Q: What is the starting design, and how does it sit?

The target, a STAS domain-containing protein from Rhodospirillales: MQAAERTYPVDVPGVGHFVFRKRLIRDQIRIQAEAVRITGGPTDDPDLKDISLAMATLIVLIKEAPAGWNVEYLDPLDRDVSAELWKVFGALRVAEDRFRGGA

The binder, a nanobody numbered sequentially: QVQLQESGGGLVQPGGSLRLSCAASGRFKSPKAMSWFRQAPGKEREFVATALWSDGGNFYADSVQGRFTVSRDNAKNTVYLQMNSLKPEDTAVYYCAISESYADFFDAAYWGQGTQVTVSS

Structure prediction before any mutation:
Amino acid sequence: MQAAERTYPVDVPGVGHFVFRKRLIRDQIRIQAEAVRITGGPTDDPDLKDISLAMATLIVLIKEAPAGWNVEYLDPLDRDVSAELWKVFGALRVAEDRFRGGA
Amino acid sequence: QVQLQESGGGLVQPGGSLRLSCAASGRFKSPKAMSWFRQAPGKEREFVATALWSDGGNFYADSVQGRFTVSRDNAKNTVYLQMNSLKPEDTAVYYCAISESYADFFDAAYWGQGTQVTVSS
Repeated sequence: MQAAERTYPVDVPGVGHFVFRKRLIRDQIRIQAEAVRITGGPTDDPDLKDISLAMATLIVLIKEAPAGWNVEYLDPLDRDVSAELWKVFGALRVAEDRFRGGA
Repeated sequence: QVQLQESGGGLVQPGGSLRLSCAASGRFKSPKAMSWFRQAPGKEREFVATALWSDGGNFYADSVQGRFTVSRDNAKNTVYLQMNSLKPEDTAVYYCAISESYADFFDAAYWGQGTQVTVSS
């Protein structure tokens, strides 16, 4: 098999269908860099780190999203980050757990 | 000081049901998720289910999807795990855990002592 990009689909109830890239080591580097870009520099605020890491992860790993869906357009002024951010991110993390094998 | 206490474990036949409870006491700084993990003898601890504090929803491992239901009572700081259609493969010590991060709710800050669930004929 050609070294095809490894992707997998995830249905996120109430949001839509996504296709994510399987996370590689270089993606971890990109995610960390993207999180720092989002916050405008390193931060010690645990809530801001939480949100920026989730956003960065989705920015790097989403290959396909529902039409018009974009994590960067979620309302950042709502201190309860949109439930949609956490629905999508949570679905990604559970899907990634499937790659551990042996269950 | 923060304490998590699981209860509701026991011996049950295949196909049976159990309901686990986890009561949290003490002062939490910034709880984001309450989760269930399990560990069978000779195996690594594995994720079972989580309930987020926000409206972000509930999440389940594939091995329990459709059989287990997690719920949370915010007023009592208690999470429940309803386990239906139990199989011998579900035999394990079940741990309650609290994470202080939505971004990594597998990385729990606080752990309970565990409750044994045994599914056997």

A: All structures and binding changes here are predicted, not measured. The binder lies against target helices. Its CDR3 residues S101, Y102 and A103 hydrogen-bond to target D50, while F105 and F106 rest on target G90, R93 and D97. In CDR2, F59 covers target K87, G90, A91 and V94. Binder K32 and D62 form salt bridges with target D47 and R98, respectively.

Q: Does G56D reduce the binder's affinity?

A: Yes, predicted affinity falls. This CDR2 glycine grazes target A83, W86 and K87. Aspartate adds a charge that may be costly to bury there, though no reliable pose emerges to confirm that. The starting design remains the current lead.

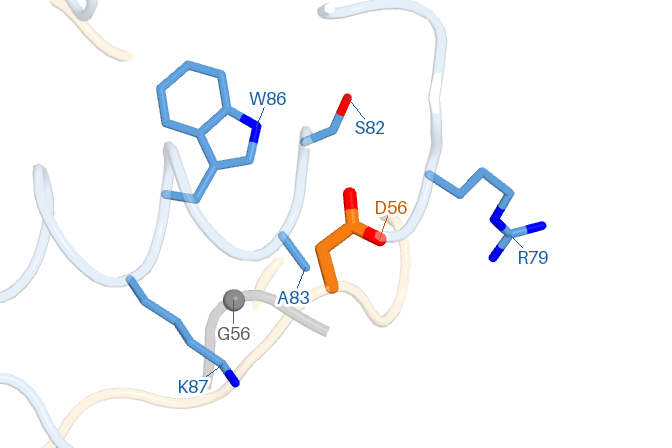
G56D near target A83, W86 and K87, with the old side chain gray, the new one orange and target residues blue. Only one of the repeated predictions is pictured each time, with dashes for its possible hydrogen bonds; only those that persist from model to model count as bonds in the text.

Q: My colleague thinks L52V with Y102E and F106K binds more poorly. Is that true?

A: Yes, far more poorly in the prediction, with no dependable pose. Binder L52 only brushes target W86, but Y102 packs against it, and F106 lies on target R93 and D97. Replacing both rings with charges may cost that packing. The current lead stays.

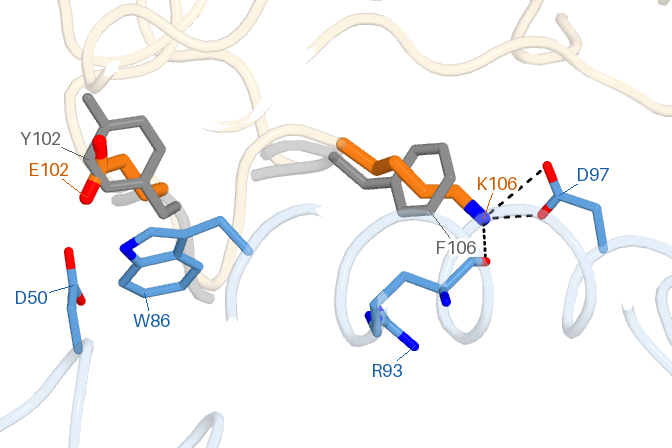
Y102E and F106K with target D50, W86, R93 and D97.

Q: Is L52F with A103T worth synthesizing for tighter binding?

A: Yes, predicted binding improves, making this the current lead. Binder F52 packs against target W86 and G90, where leucine hardly reached. T103 keeps alanine's backbone bond to target D50 and contacts with L53 and F89, adding another hydrogen bond to D50 and packing on A54. Binder F105 shifts from target G90 to R93. Either mutation could account for the gain.

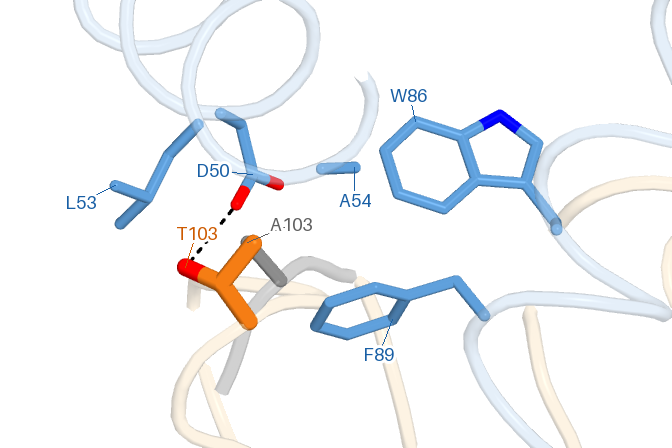
A103T among target D50, L53, A54, W86 and F89.

Q: What would you expect from F52V with F105E?

A: Expect much weaker binding, with no settled pose, so the current lead holds. Valine probably cannot span target W86 and G90 as F52 does. Glutamate could pair with target R93, but gives up the ring lying against it.

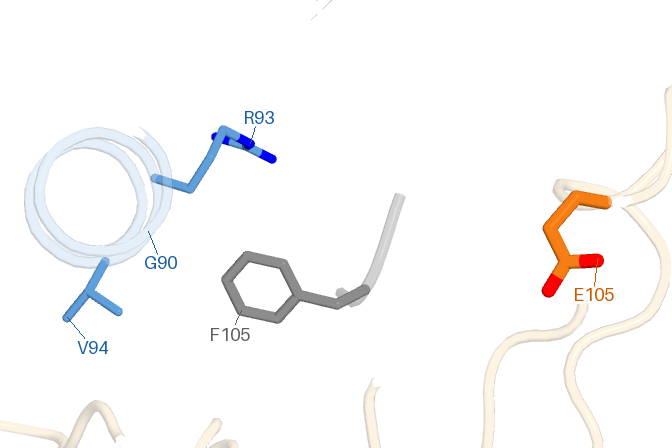
F105E laid onto the earlier pose, near target G90, R93 and V94.

Q: Do F59Y and T103R improve complementarity?

A: No, modelled binding worsens sharply and the placement becomes uncertain. Tyrosine adds a hydroxyl to the ring covering target A91 and V94. Arginine may be too long for threonine's niche by target L53 and F89. Neither is kept.

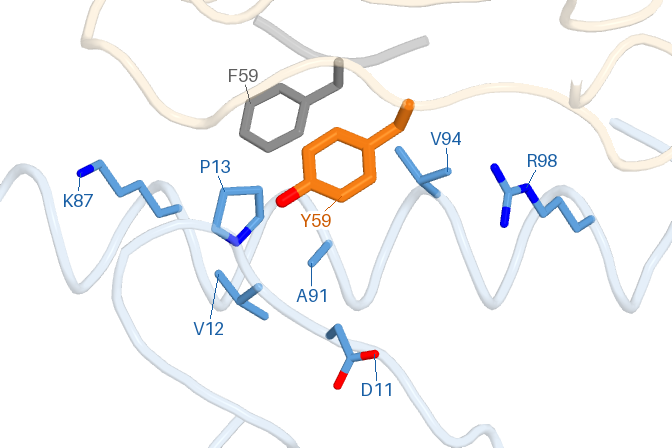
F59Y near target K87, A91, V94 and R98.

Q: Do F52L, G56L and F59Y together reduce affinity?

A: Yes, predicted affinity drops steeply, without a trustworthy pose, and all are dropped. Binder position 52 returns to the leucine that scarcely met target W86, 56 gains bulk near target A83, and 59 gains the hydroxyl again. Their effects cannot be separated.

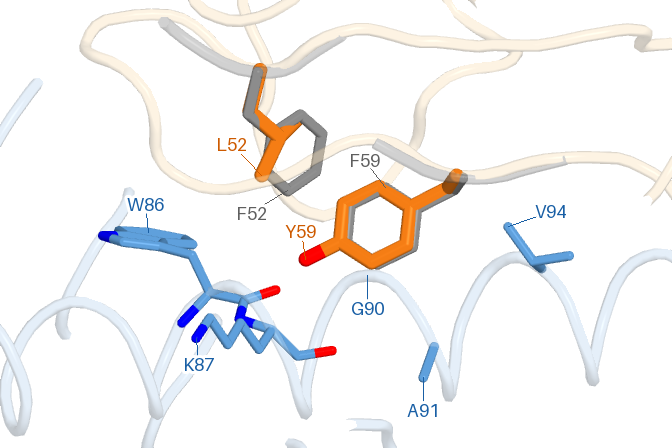
F59Y and F52L laid onto the earlier pose, near target W86, G90, A91 and V94.

Q: Is my colleague right that K32Y with Y102R binds more poorly?

A: Yes, the prediction is far worse and the pose unresolved. Tyrosine cannot replace the CDR1 lysine's salt bridge to target D47. Arginine might suit target D50, but removes the ring packed against D50 and W86. The current lead is unchanged.

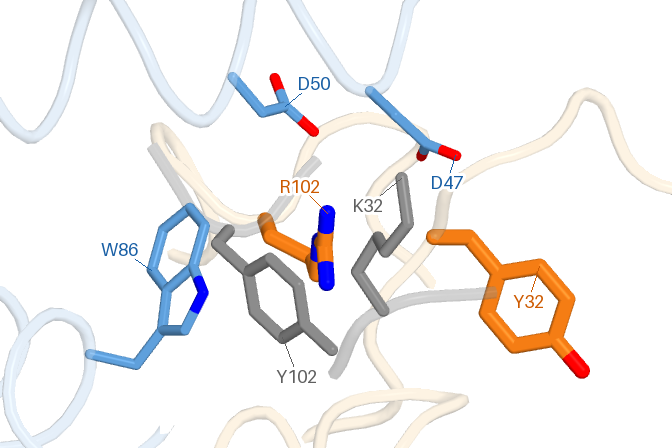
Y102R and K32Y with target D47, D50 and W86.

Q: Is S54W worth synthesizing?

A: No, it is predicted to bind worse, so it is set aside. The CDR2 serine just skims target W86. Tryptophan packs on target A83 and W86, but binder Y102 loses its packing on target D50. The added bulk may disturb the neighboring loop.

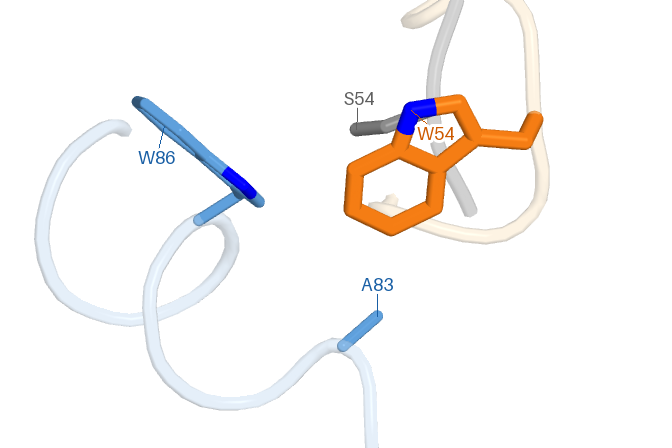
S54W beside target A83 and W86.

Q: What would you expect from K32N with S101N?

A: Expect much weaker binding and no clear pose. Neutral asparagine cannot form the lysine's salt bridge to target D47, and at 101 it may not reproduce serine's hydrogen bond to target D50. The current lead stands.

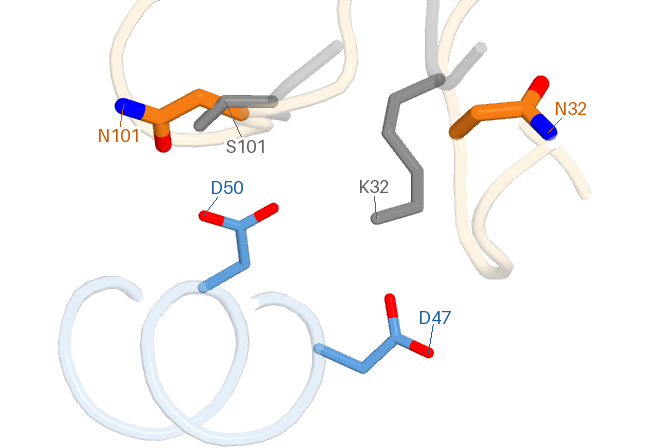
K32N and S101N near target D47 and D50.

Q: Do Y102Q and F105V improve complementarity?

A: No, computed binding is far worse, with no convincing placement, and both are discarded. CDR3 loses one ring against target D50 and W86 and another against R93. The smaller replacements probably cover too little surface.

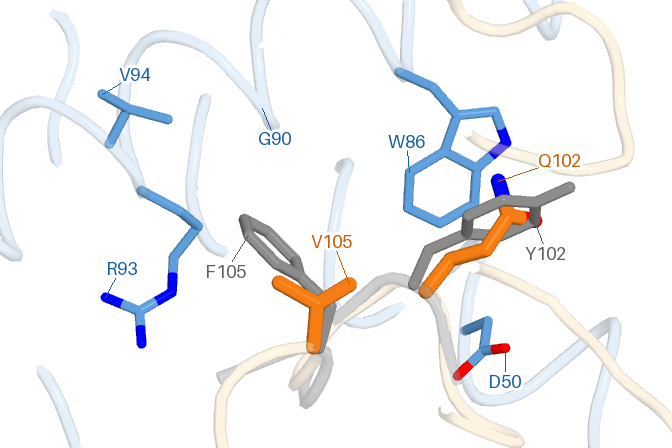
Y102Q and F105V with target D50, W86, G90, R93 and V94.

Q: Does T103L reduce affinity?

A: Yes, predicted affinity decreases, so threonine stays. Leucine still packs on target D50, L53, A54 and F89 and gains a backbone hydrogen bond to R93, but both of threonine's bonds to D50 vanish. Binder Y102 also loses its bond and packing there. This suggests that filling the niche cannot replace satisfying D50.

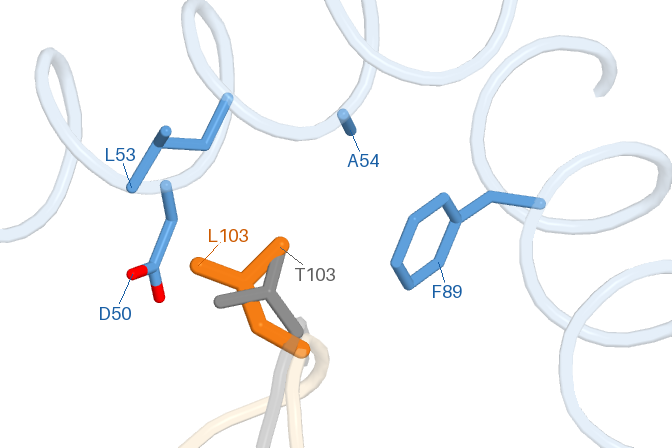
T103L among target D50, L53, A54 and F89.

Q: Does K32N with F59Y bind more poorly, as my colleague thinks?

A: Yes, much more poorly by prediction, and no firm pose appears. The design gives up the salt bridge to target D47 and makes the ring over target A91 and V94 more polar. Either could be responsible, and the current lead remains.

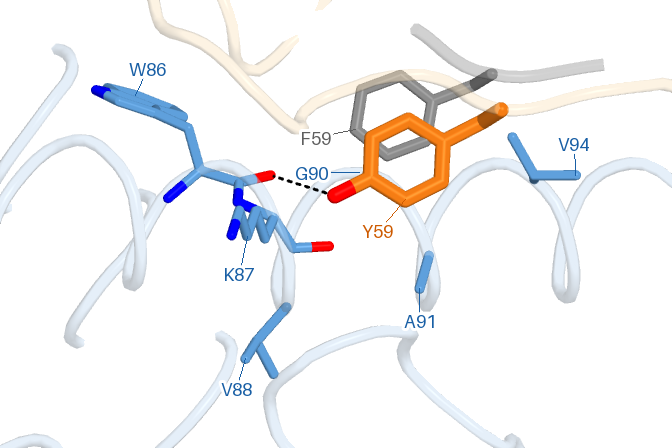
F59Y near target K87, G90, A91 and V94.

Q: Is A108P worth synthesizing?

A: Yes, tighter binding is predicted, and it becomes the current lead. Neither residue at this CDR3 position makes lasting contact with the target, yet binder F105 gains packing on target G90 and V94. Proline restricts the backbone, so it may hold the loop in a better-fitting shape.

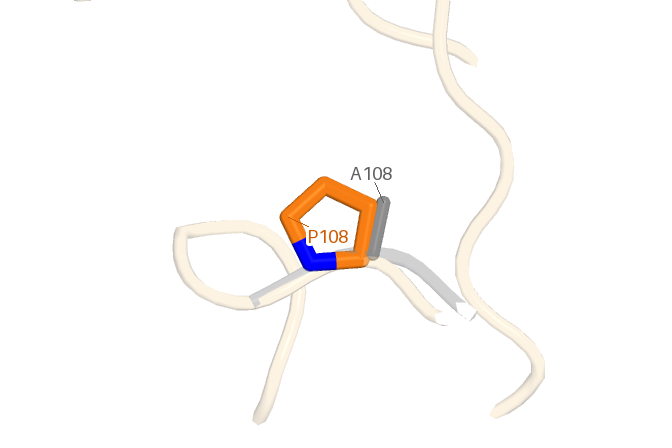
A108P, with no target residue close enough to be drawn.

Q: What would you expect from F52D with T103L?

A: Expect far weaker binding, with the pose in doubt; neither is retained. Aspartate puts a charge where a ring met target W86 and G90. Leucine removes the hydroxyl by target D50, a mutation already unfavorable alone.

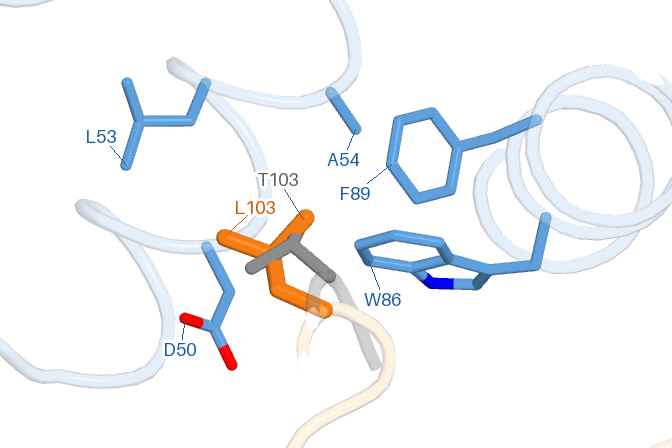
T103L with target D50, L53, A54, W86 and F89.

Q: Does F59W improve complementarity?

A: No, predicted binding worsens greatly and no reliable pose remains, so phenylalanine stays. It lies over target G90 and A91, between K87 and V94, a space that may be too tight for tryptophan's double ring.

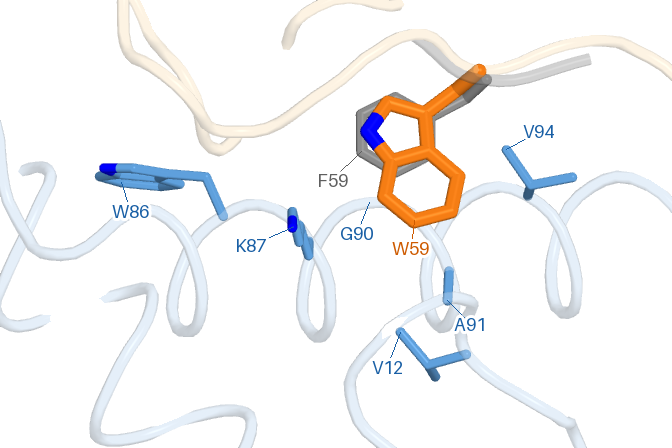
F59W near target K87, G90, A91 and V94.

Q: Do S101A and F106L reduce affinity?

A: No, predicted affinity rises, giving a new current lead. Alanine loses serine's hydrogen bond to target D50 and only grazes it. Leucine keeps the packing on target R93 and D97 but loses the contact F106 had acquired with V94. The contacts do not explain the gain, although that bond and that ring appear dispensable.

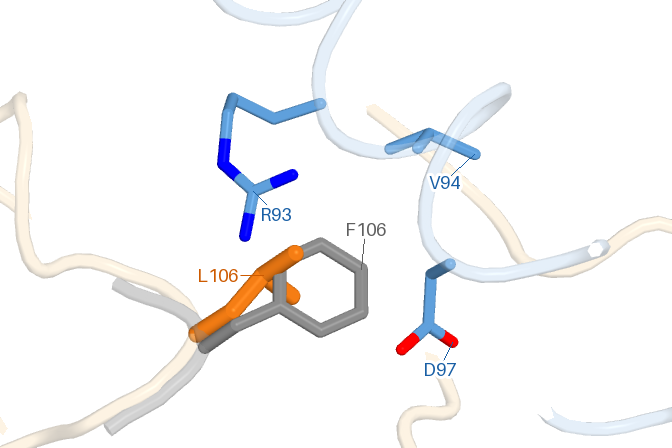
F106L beside target R93, V94 and D97.

Q: My colleague thinks S30T with S54G and G56R binds more poorly. Is that so?

A: No, it is predicted to bind more strongly and becomes the current lead. Binder positions 30 and 54 lose faint contacts with target D47 and W86, respectively. R56 packs on target A83 and W86, which glycine merely skimmed, and forms a backbone-to-backbone hydrogen bond with K87. Its long side chain can cover surface while leaving its charge exposed, a plausible benefit, though it is never tried alone.

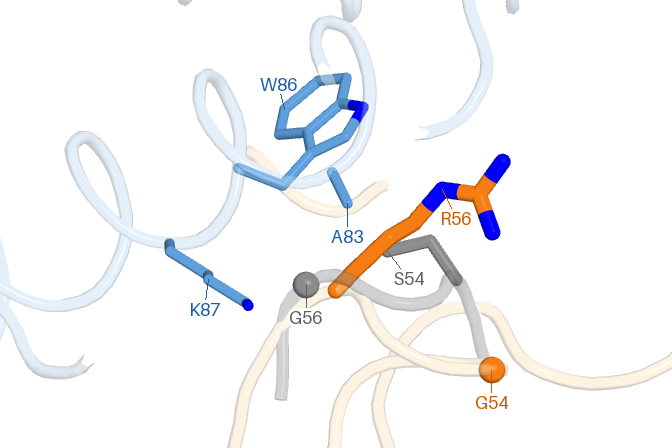
G56R and S54G near target A83, W86 and K87.

Q: Is F105T with L106Y worth synthesizing?

A: No, predicted binding is far worse, with no credible pose. Threonine probably cannot cover target G90, R93 and V94 as phenylalanine does, while tyrosine adds bulk and a hydroxyl by R93 and D97. The current lead holds.

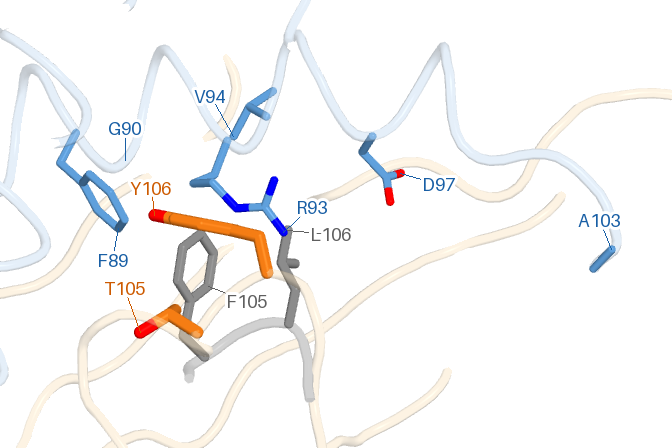
L106Y and F105T with target G90, R93, V94 and D97.

Q: Which design is best overall?

A: The one carrying S30T, L52F, S54G, G56R, S101A, A103T, F106L and A108P. Its predicted binding is far better than the start's, with a confidently modelled interface.

Its sequence: QVQLQESGGGLVQPGGSLRLSCAASGRFKTPKAMSWFRQAPGKEREFVATAFWGDRGNFYADSVQGRFTVSRDNAKNTVYLQMNSLKPEDTAVYYCAISEAYTDFLDPAYWGQGTQVTVSS

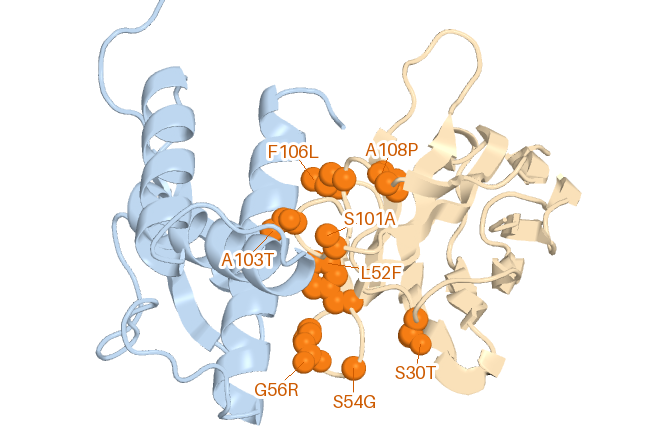
The final complex, with the target pale blue, the binder pale orange and the side chains that differ from the start as orange spheres.

Q: What does this target want from a binder?

A: The predictions favor phenylalanines at binder 52, 59 and 105, covering the helix from target W86 to V94, with leucine sufficient at 106. Target D50 suits backbone hydrogen bonds from binder Y102 and T103, plus a small hydroxyl side chain at 103. Binder K32 pairs with target D47 and D50, and binder D62 with target R98. The best design also has arginine at 56 against target A83 and W86, and proline at 108, which may shape CDR3.

The predictions disfavor tryptophan at binder 54 or 59, aspartate at 56 and leucine at 103. Designs with tyrosine at 59, without K32, or with small or charged residues at 52, 102 or 105 also fare badly, but always with several mutations at once, so those warnings are less certain.